The target was a nitrogenase-associated protein from Pseudomonadota. Its binding site combined a proline-rich, largely nonpolar surface with several charged side chains.

Target sequence: MSTVVFYEKPGCKTNARQRRALEAAGHTVLVRDLLTEPWTAERLRDFFGQSPVPSWFNPAAPAIKTGAIVPADLDGDAALRRMLADPLLIRRPLAEVEGQRLAGFEALRDRLGLPADLDAVPTGCSHPHSPCTIPESPTSGSTGAPS

Starting minibinder, 94 residues: SWKRVERYLWFSTLKIAEEMNLDPENDMEGQELFWRIFGEMYNEARKIRRRFRRLGLDIENEENMERFLREVREKVEKILEKYRKLIEEERRRQ

Structure prediction before any mutation:
């Protein structure tokens, strides 16, 4: 059991499901508003670590969907400047766990040892083997990053 | 340069995400799958770059870059084919 500082977009259904999965696993979740957080470039960069710059971005952000920003054309400094000006560009969620800063729910799930599929399914609908529909196939992707 | 490679990988991921109707904003599977696909392509490109470095093939040289991009495209096309097959299988279940 750990305390997780979880930076989300208020009202995002995906972030809410992710937060509830952490709580169901017994973690304490401290919620922050990613859009209003007083980010600095140095602090934000710590969340992304050694990952490639395009992976720092939310691909659904309006500026990316319109083509106004192409993440692959930006270096890290330019990326961070754009994100400070428009936090919708920032990949969600960002998290802090025991002094470690992480970007994306997969990294957070792997850090905490959470299962990739079964306990993340909402309990409000039956599984197809039970009455509820499976929202995603657990066999559609490889399991977490190599250790 | 390496940004040419990253640009190719980014647009290749956007292309297959559109074909799959992924919704990274409102669908947790769509968000995770988008980043998994990009990561697979990126890791393959890094493996090829490591081999070129071991062989002394500098990708700042245009002939080496053309060869490098050709090899990256071969790996990316295999990844795209894999996900297109998954799309076909999912659609038959619906």
């Amino acid at each position: 059991m750990s305390t997780v500082v979880f930076y989300e977009k208020p009202g995002c259904k995906t972030n809410a499901r992710q937060r509830r999965a952490l709580e169901a696993a017994g973690h304490t979740v401290l919620v922050r508003d990613l859009l209003t957080e007083p980010w600095t470039a140095e602090r934000l960069r710590d969340f992304f670590g050694q990952s490639p710059v395009p992976s720092w971005f939310n691909p659904a952000a309006p500026a990316i969907k319109t083509g106004a920003i192409v993440p692959a054309d930006l270096d890290g400094d330019a990326a961070l400047r754009r994100m400070l000006a428009d936090p919708l560009l920032i990949r969600r969620p960002l998290a802090e766990v025991e002094g470690q800063r992480l970007a994306g729910f997969e990294a957070l799930r792997d850090r905490l040892g959470l299962p990739a599929d079964l306990d993340a399914v909402p309990t409000g609908c039956s599984h197809p083997h039970s009455p509820c529909t499976i929202p995603e196939s657990p066999t559609s992707g490889s399991t977490g990053a190599p250790s | 340069s390496w940004k040419r490679v990253e640009r190719y990988l980014w647009f290749s991921t956007l292309k297959i995400a559109e074909e799959m109707n992924l919704d990274p904003e409102n669908d947790m599977e769509g968000q995770e799958l988008f980043w998994r696909i990009f990561g697979e392509m990126y890791n393959e490109a890094r493996k090829i770059r490591r081999r070129f470095r071991r062989l002394g093939l500098d990708i700042e040289n245009e002939e080496n870059m053309e060869r490098f991009l050709r090899e990256v495209r071969e790996k990316v096309e295999k990844i795209l084919e894999k996900y297109r097959k998954l799309i076909e299988e999912e659609r038959r279940r619906q």

All structures and binding outcomes here were computed, and none was measured. Binder helix 1 laid W10 and F11 against target P54 and V70 to A72, while helix 2 set F34, W35, F38 and Y42 along target P52 to P59. In the loop between them, E25 formed salt bridges with target K9 and R92. Each step was compared with its parent, the best design up to that point.

Step 1 changed R to E at position 46 and L to I at position 86, and the prediction looked like a wash. Neither position, in helices 2 and 3 respectively, held a steady target contact before or after. The parent was kept.

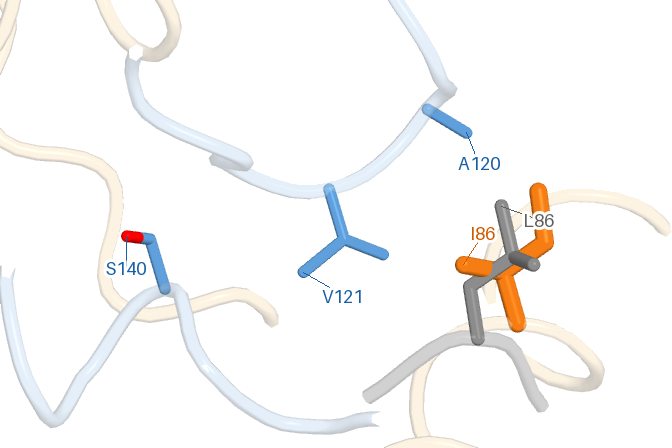
L to I at position 86, with the old side chain gray, the new one orange and target A120, V121 and S140 blue. These views use one predicted model apiece and draw its polar contacts as dashes; the discussion ignores those that don't recur across predictions.

Taken alone, E to F at position 25 in step 2 was predicted to bind about as tightly as the parent, which stayed. The ring gave up the salt bridges and rested on target P59, I64 and K65, so nonpolar packing may have offset the lost charge pairing.

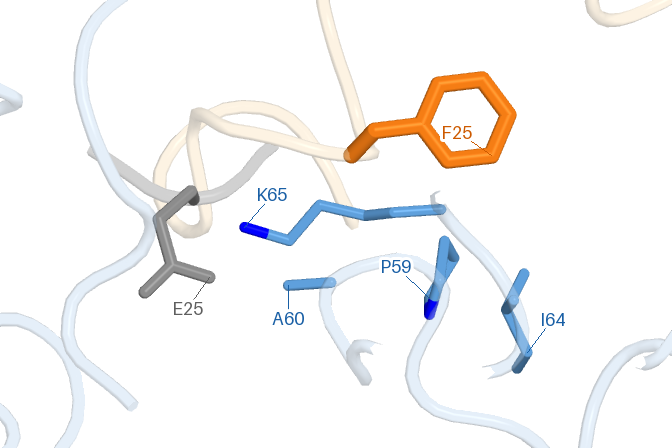
E to F at position 25, near target P59, I64 and K65.

Step 3 combined K to W at position 3 with E to Y at position 25: a far worse predicted binder. Binder K3 had hydrogen-bonded to the backbone of target A72 and L74, and E25 had supplied salt bridges. The variant could not be placed reliably, so no new contacts could explain the result.

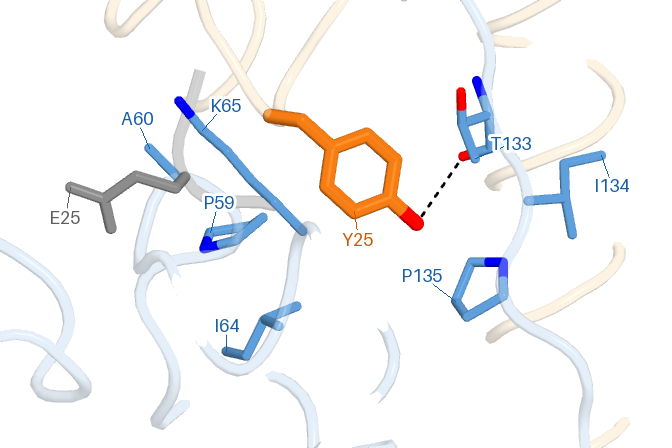
E to Y at position 25, near target P59, I64 and K65.

In step 4, E to D at position 29 with Y to V at position 42 appeared detrimental to predicted binding. Binder E29 had lacked a steady partner, and D29 only grazed target G124 and S126. Valine still met target P52, though perhaps less fully than the tyrosine ring had.

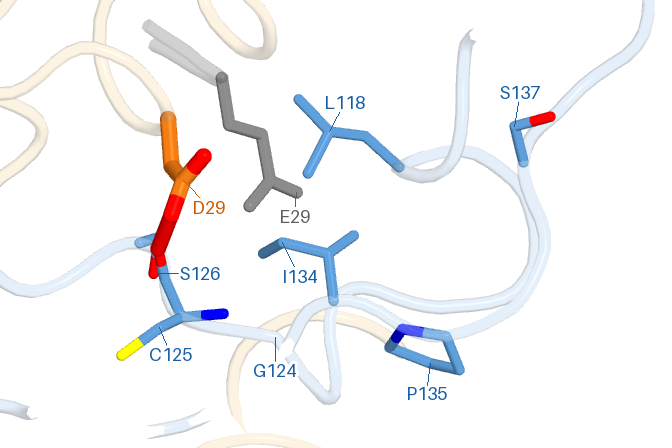
E to D at position 29, near target L118, G124 and S126.

Relative to the parent, step 5, Q to Y at position 31 with Y to N at position 42, was expected to bind far worse. Position 31 traded a hydrogen bond to target Q18 for packing against T14 and R92 and a bond to the R92 backbone. Position 42 lost target P52. Either substitution could have been responsible.

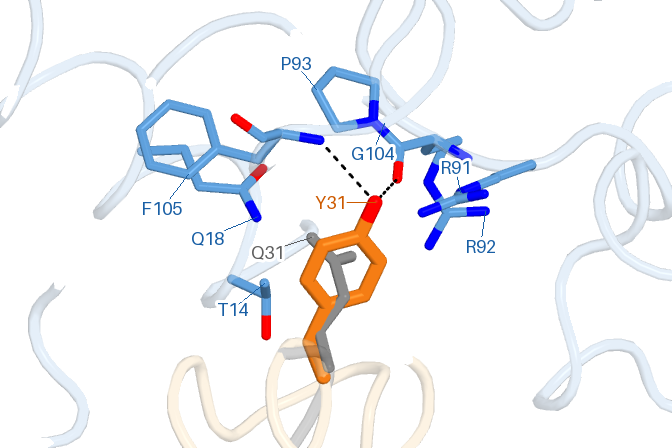
Q to Y at position 31, near target T14, Q18 and R92.

In step 6, it seemed from the model that F to A at position 34 bound far less strongly. The ring had rested on target P59, which alanine did not reach, and the shifted binder lost the salt bridge from its E32 to target R109. Aromatic rings pack well against proline, so this contact probably helped to seat helix 2.

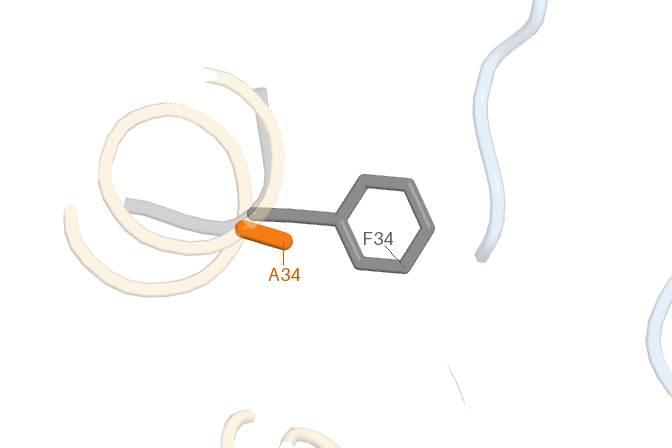
F to A at position 34, with no target residue near enough to draw.

Step 7, E to D at position 32 with F to P at position 38, looked like a setback in the prediction. The shorter acid still paired with target R109, but position 38 lost target P52 and P54. Proline also lacks a backbone hydrogen-bond donor and may have distorted helix 2.

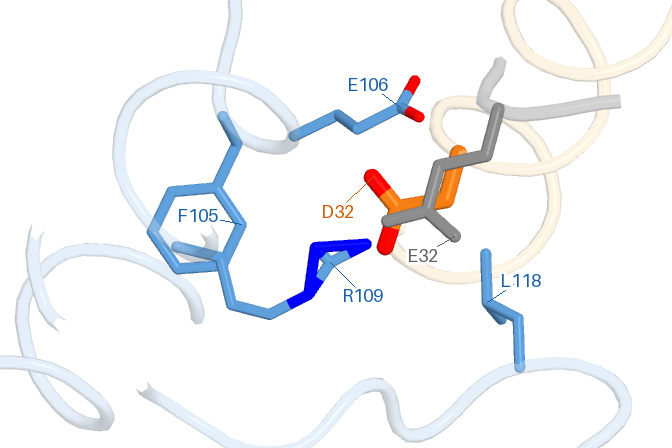
E to D at position 32, near target F105, E106 and R109.

Taken together, E to S at position 6 and E to S at position 25 in step 8 were predicted to bind less tightly. Position 6, in helix 1, only brushed the target either way. Binder S25 lost the salt bridges and merely skimmed target A60 and K65, apparently too small to compensate as phenylalanine had.

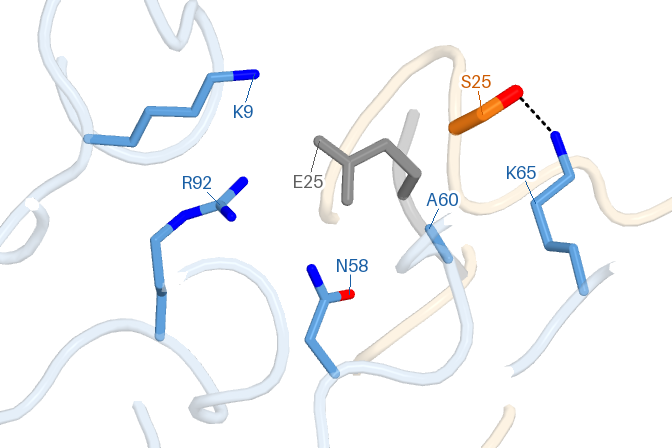
E to S at position 25, near target K9, A60, K65 and R92.

Step 9 paired F to A at position 34 with Y to W at position 42: a much poorer binder in the model. Tryptophan kept the contact with target P52, but position 34 again lost target P59, and the bridge to target R109 disappeared. The larger ring evidently offered no rescue.

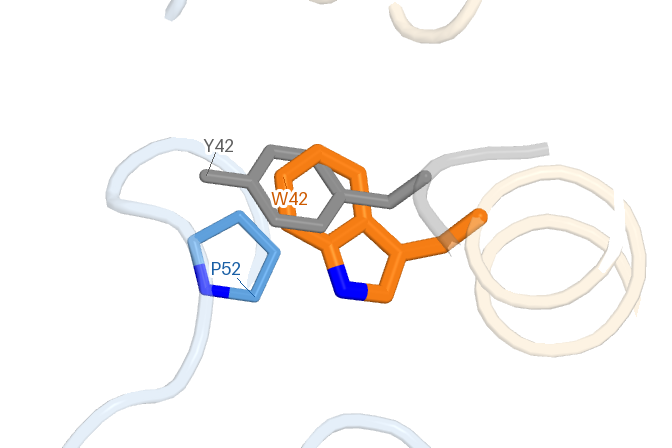
Y to W at position 42, beside target P52.

In step 10, W to L at position 10 with M to W at position 28 appeared severely detrimental to computed binding. Leucine kept target P71 but lost P54 and A72. Flexible methionine had fitted against target T14, Q18 and F105, whereas tryptophan, perhaps too bulky, found no lasting contact.

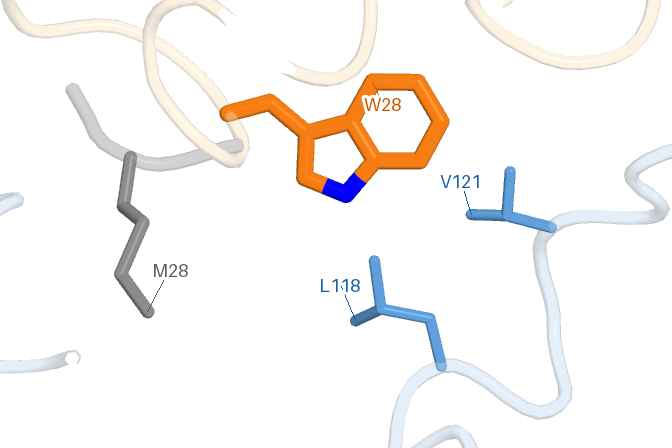
M to W at position 28, near target L118 and V121.

Relative to the parent, step 11, E to A at position 25 with F to A at position 34, was predicted to bind far worse. Both the loop's salt bridges and the ring on target P59 were gone. Losing the ring alone had already caused a large drop, so the share due to position 25 was unclear.

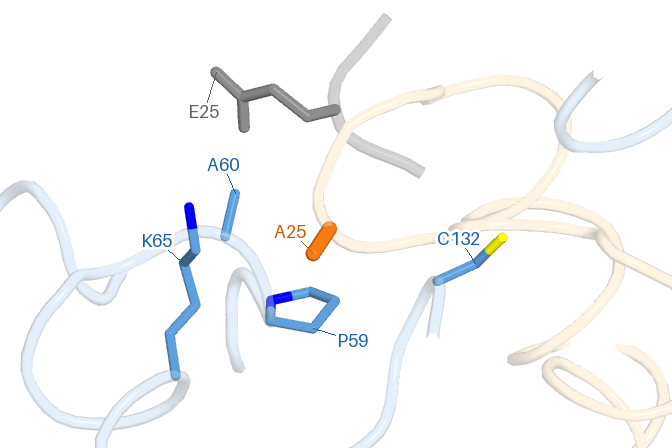
E to A at position 25, near target P59, A60 and K65.

In step 12, the model suggested that L to M at position 14 bound more strongly. Leucine in helix 1 had made no steady contact, while methionine lightly touched target P59 and I64. The binder shifted, and its W35 and F38 left target P54. The longer, flexible side chain may have eased the fit, although such light contacts hardly explained the gain. This variant became the parent.

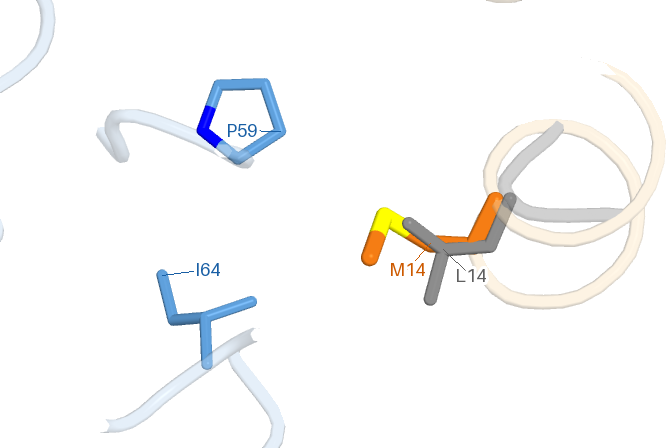
L to M at position 14, near target P59 and I64.

Step 13, F to L at position 11 with P to V at position 24, looked like a major setback in the prediction. Leucine lost the ring's contact with target V70. Valine lay against target P59 and A60, but the loop lost backbone hydrogen bonds from positions 24 and 25 to target T14.

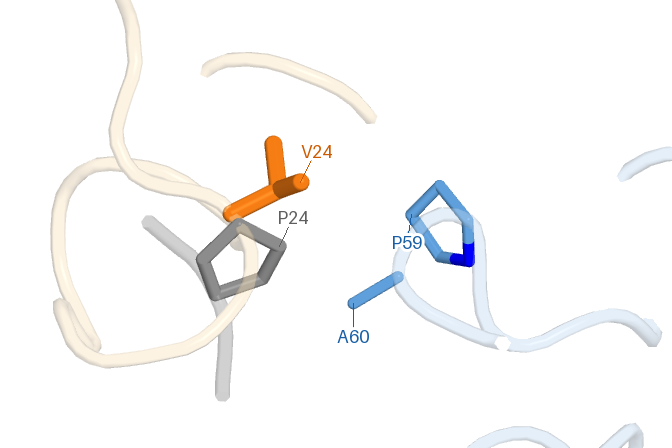
P to V at position 24, near target P59 and A60.

Taken together, R to E at position 46 and E to L at position 90 in step 14 were expected to bind more tightly. Position 46 gave up a glancing contact with target P138. Position 90, in helix 3, moved from target G124, C125 and S126 to V121, a suitably nonpolar partner for leucine, and the binder loop gained backbone hydrogen bonds to target T14. Neither substitution was tested alone, and both joined M14 in the new parent.

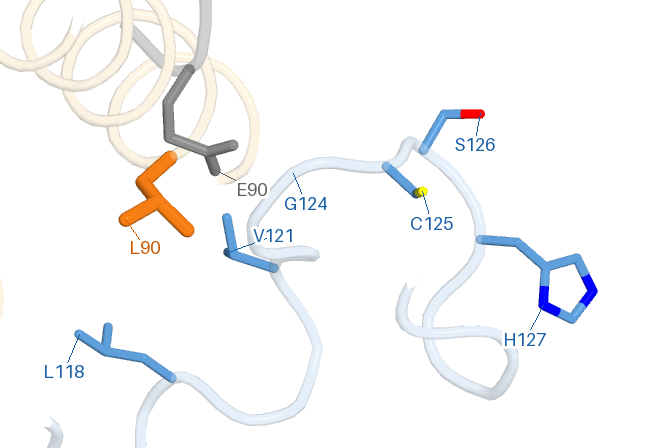
E to L at position 90, near target L118, V121 and G124 to H127.

Step 15 changed P to I at position 24: a worse predicted binder. Like valine, isoleucine met target P59 and A60 but lost the backbone bond to T14, and neighboring binder E25 lost its salt bridges. Proline's restricted backbone probably held the loop in a shape suited to these polar contacts.

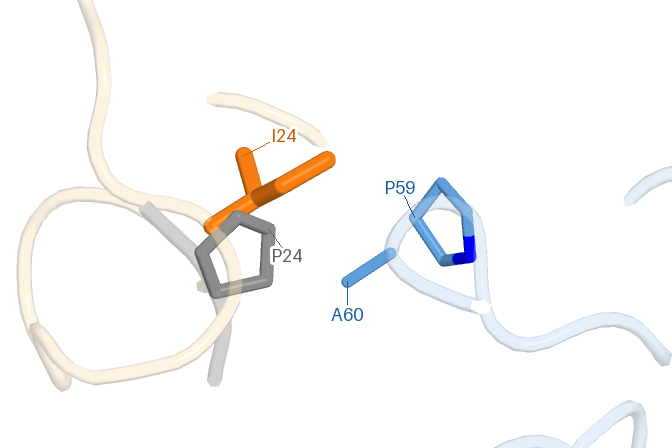
P to I at position 24, near target P59 and A60.

In step 16, E to M at position 6 with R to W at position 93 appeared highly damaging to predicted binding. Position 6 lost the packing against target P54 that it had in this parent, and binder K3 lost its hydrogen bonds to the target backbone. Position 93, in helix 3, only exchanged faint contacts with target A120 and V121 for one with S130.

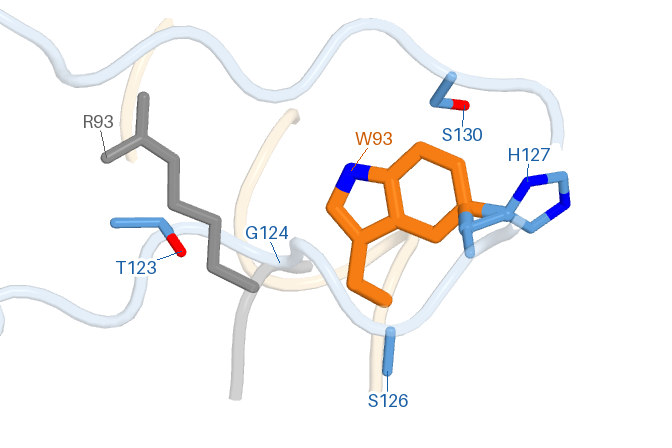
R to W at position 93, near target S126, H127 and S130.

Relative to the parent, W to S at position 35 in step 17 was computed to bind worse. The indole had spanned target S55, P59, R91 and E106. Serine offered a hydrogen bond to target R91, which apparently could not replace that broad surface.

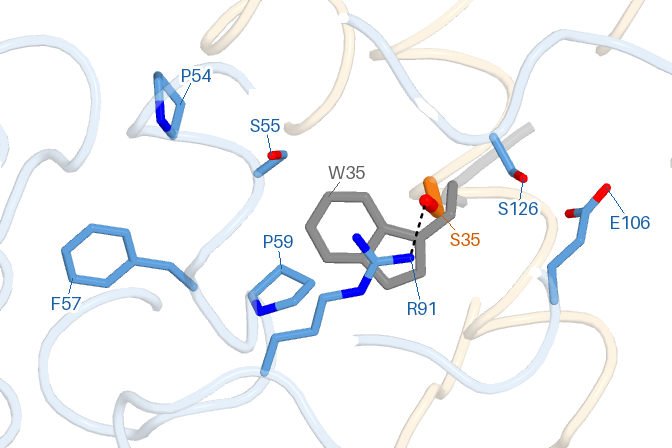
W to S at position 35, near target S55, P59, R91 and E106.

In step 18, it seemed from the model that E to R at position 25 with F to S at position 34 bound much less strongly. Arginine could not pair with the positive target K9 and R92, lost the backbone bonds to T14, and lay against P59 and K65 instead. Serine, like alanine before it, failed to reach target P59.

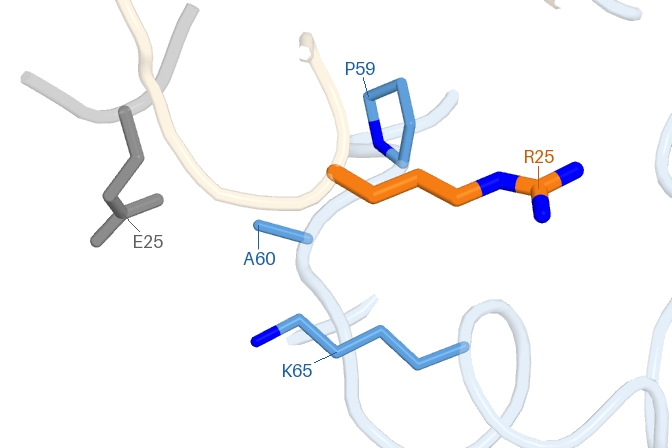
E to R at position 25, near target P59, A60 and K65.

The best design came from step 14 and carried L to M at position 14, R to E at position 46 and E to L at position 90. It was predicted to bind far better than the starting design, with a confidently modeled interface.

Final sequence: SWKRVERYLWFSTMKIAEEMNLDPENDMEGQELFWRIFGEMYNEAEKIRRRFRRLGLDIENEENMERFLREVREKVEKILEKYRKLIEELRRRQ

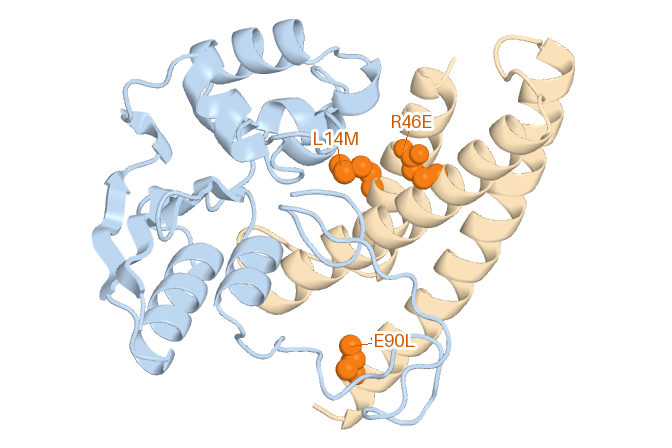
The final complex, with the target pale blue, the binder pale orange and the side chains that differ from the start as orange spheres.

The predictions favored a binder that covered the target's prolines with aromatic rings. Single substitutions supported F34 and W35 most directly, while binder W10, F11, F38 and Y42 were altered only in pairs. The loop fared best with P24 and backbone hydrogen bonds to target T14. Position 25 suited glutamate, facing target K9 and R92, although phenylalanine had matched it in the starting design through different contacts.

Around this center, the favored binder kept flexible M28 against target F105, K3 on the target backbone, and R7 and E32 paired with target D73 and R109. It gained from methionine at position 14, and from E46 combined with a nonpolar L90 beside target V121. The predictions argued against small side chains at positions 34 and 35 and branched ones at position 24. Less certainly, because the substitutions came in pairs, they also disfavored proline within helix 2, bulk at position 28 and removal of the other interface rings.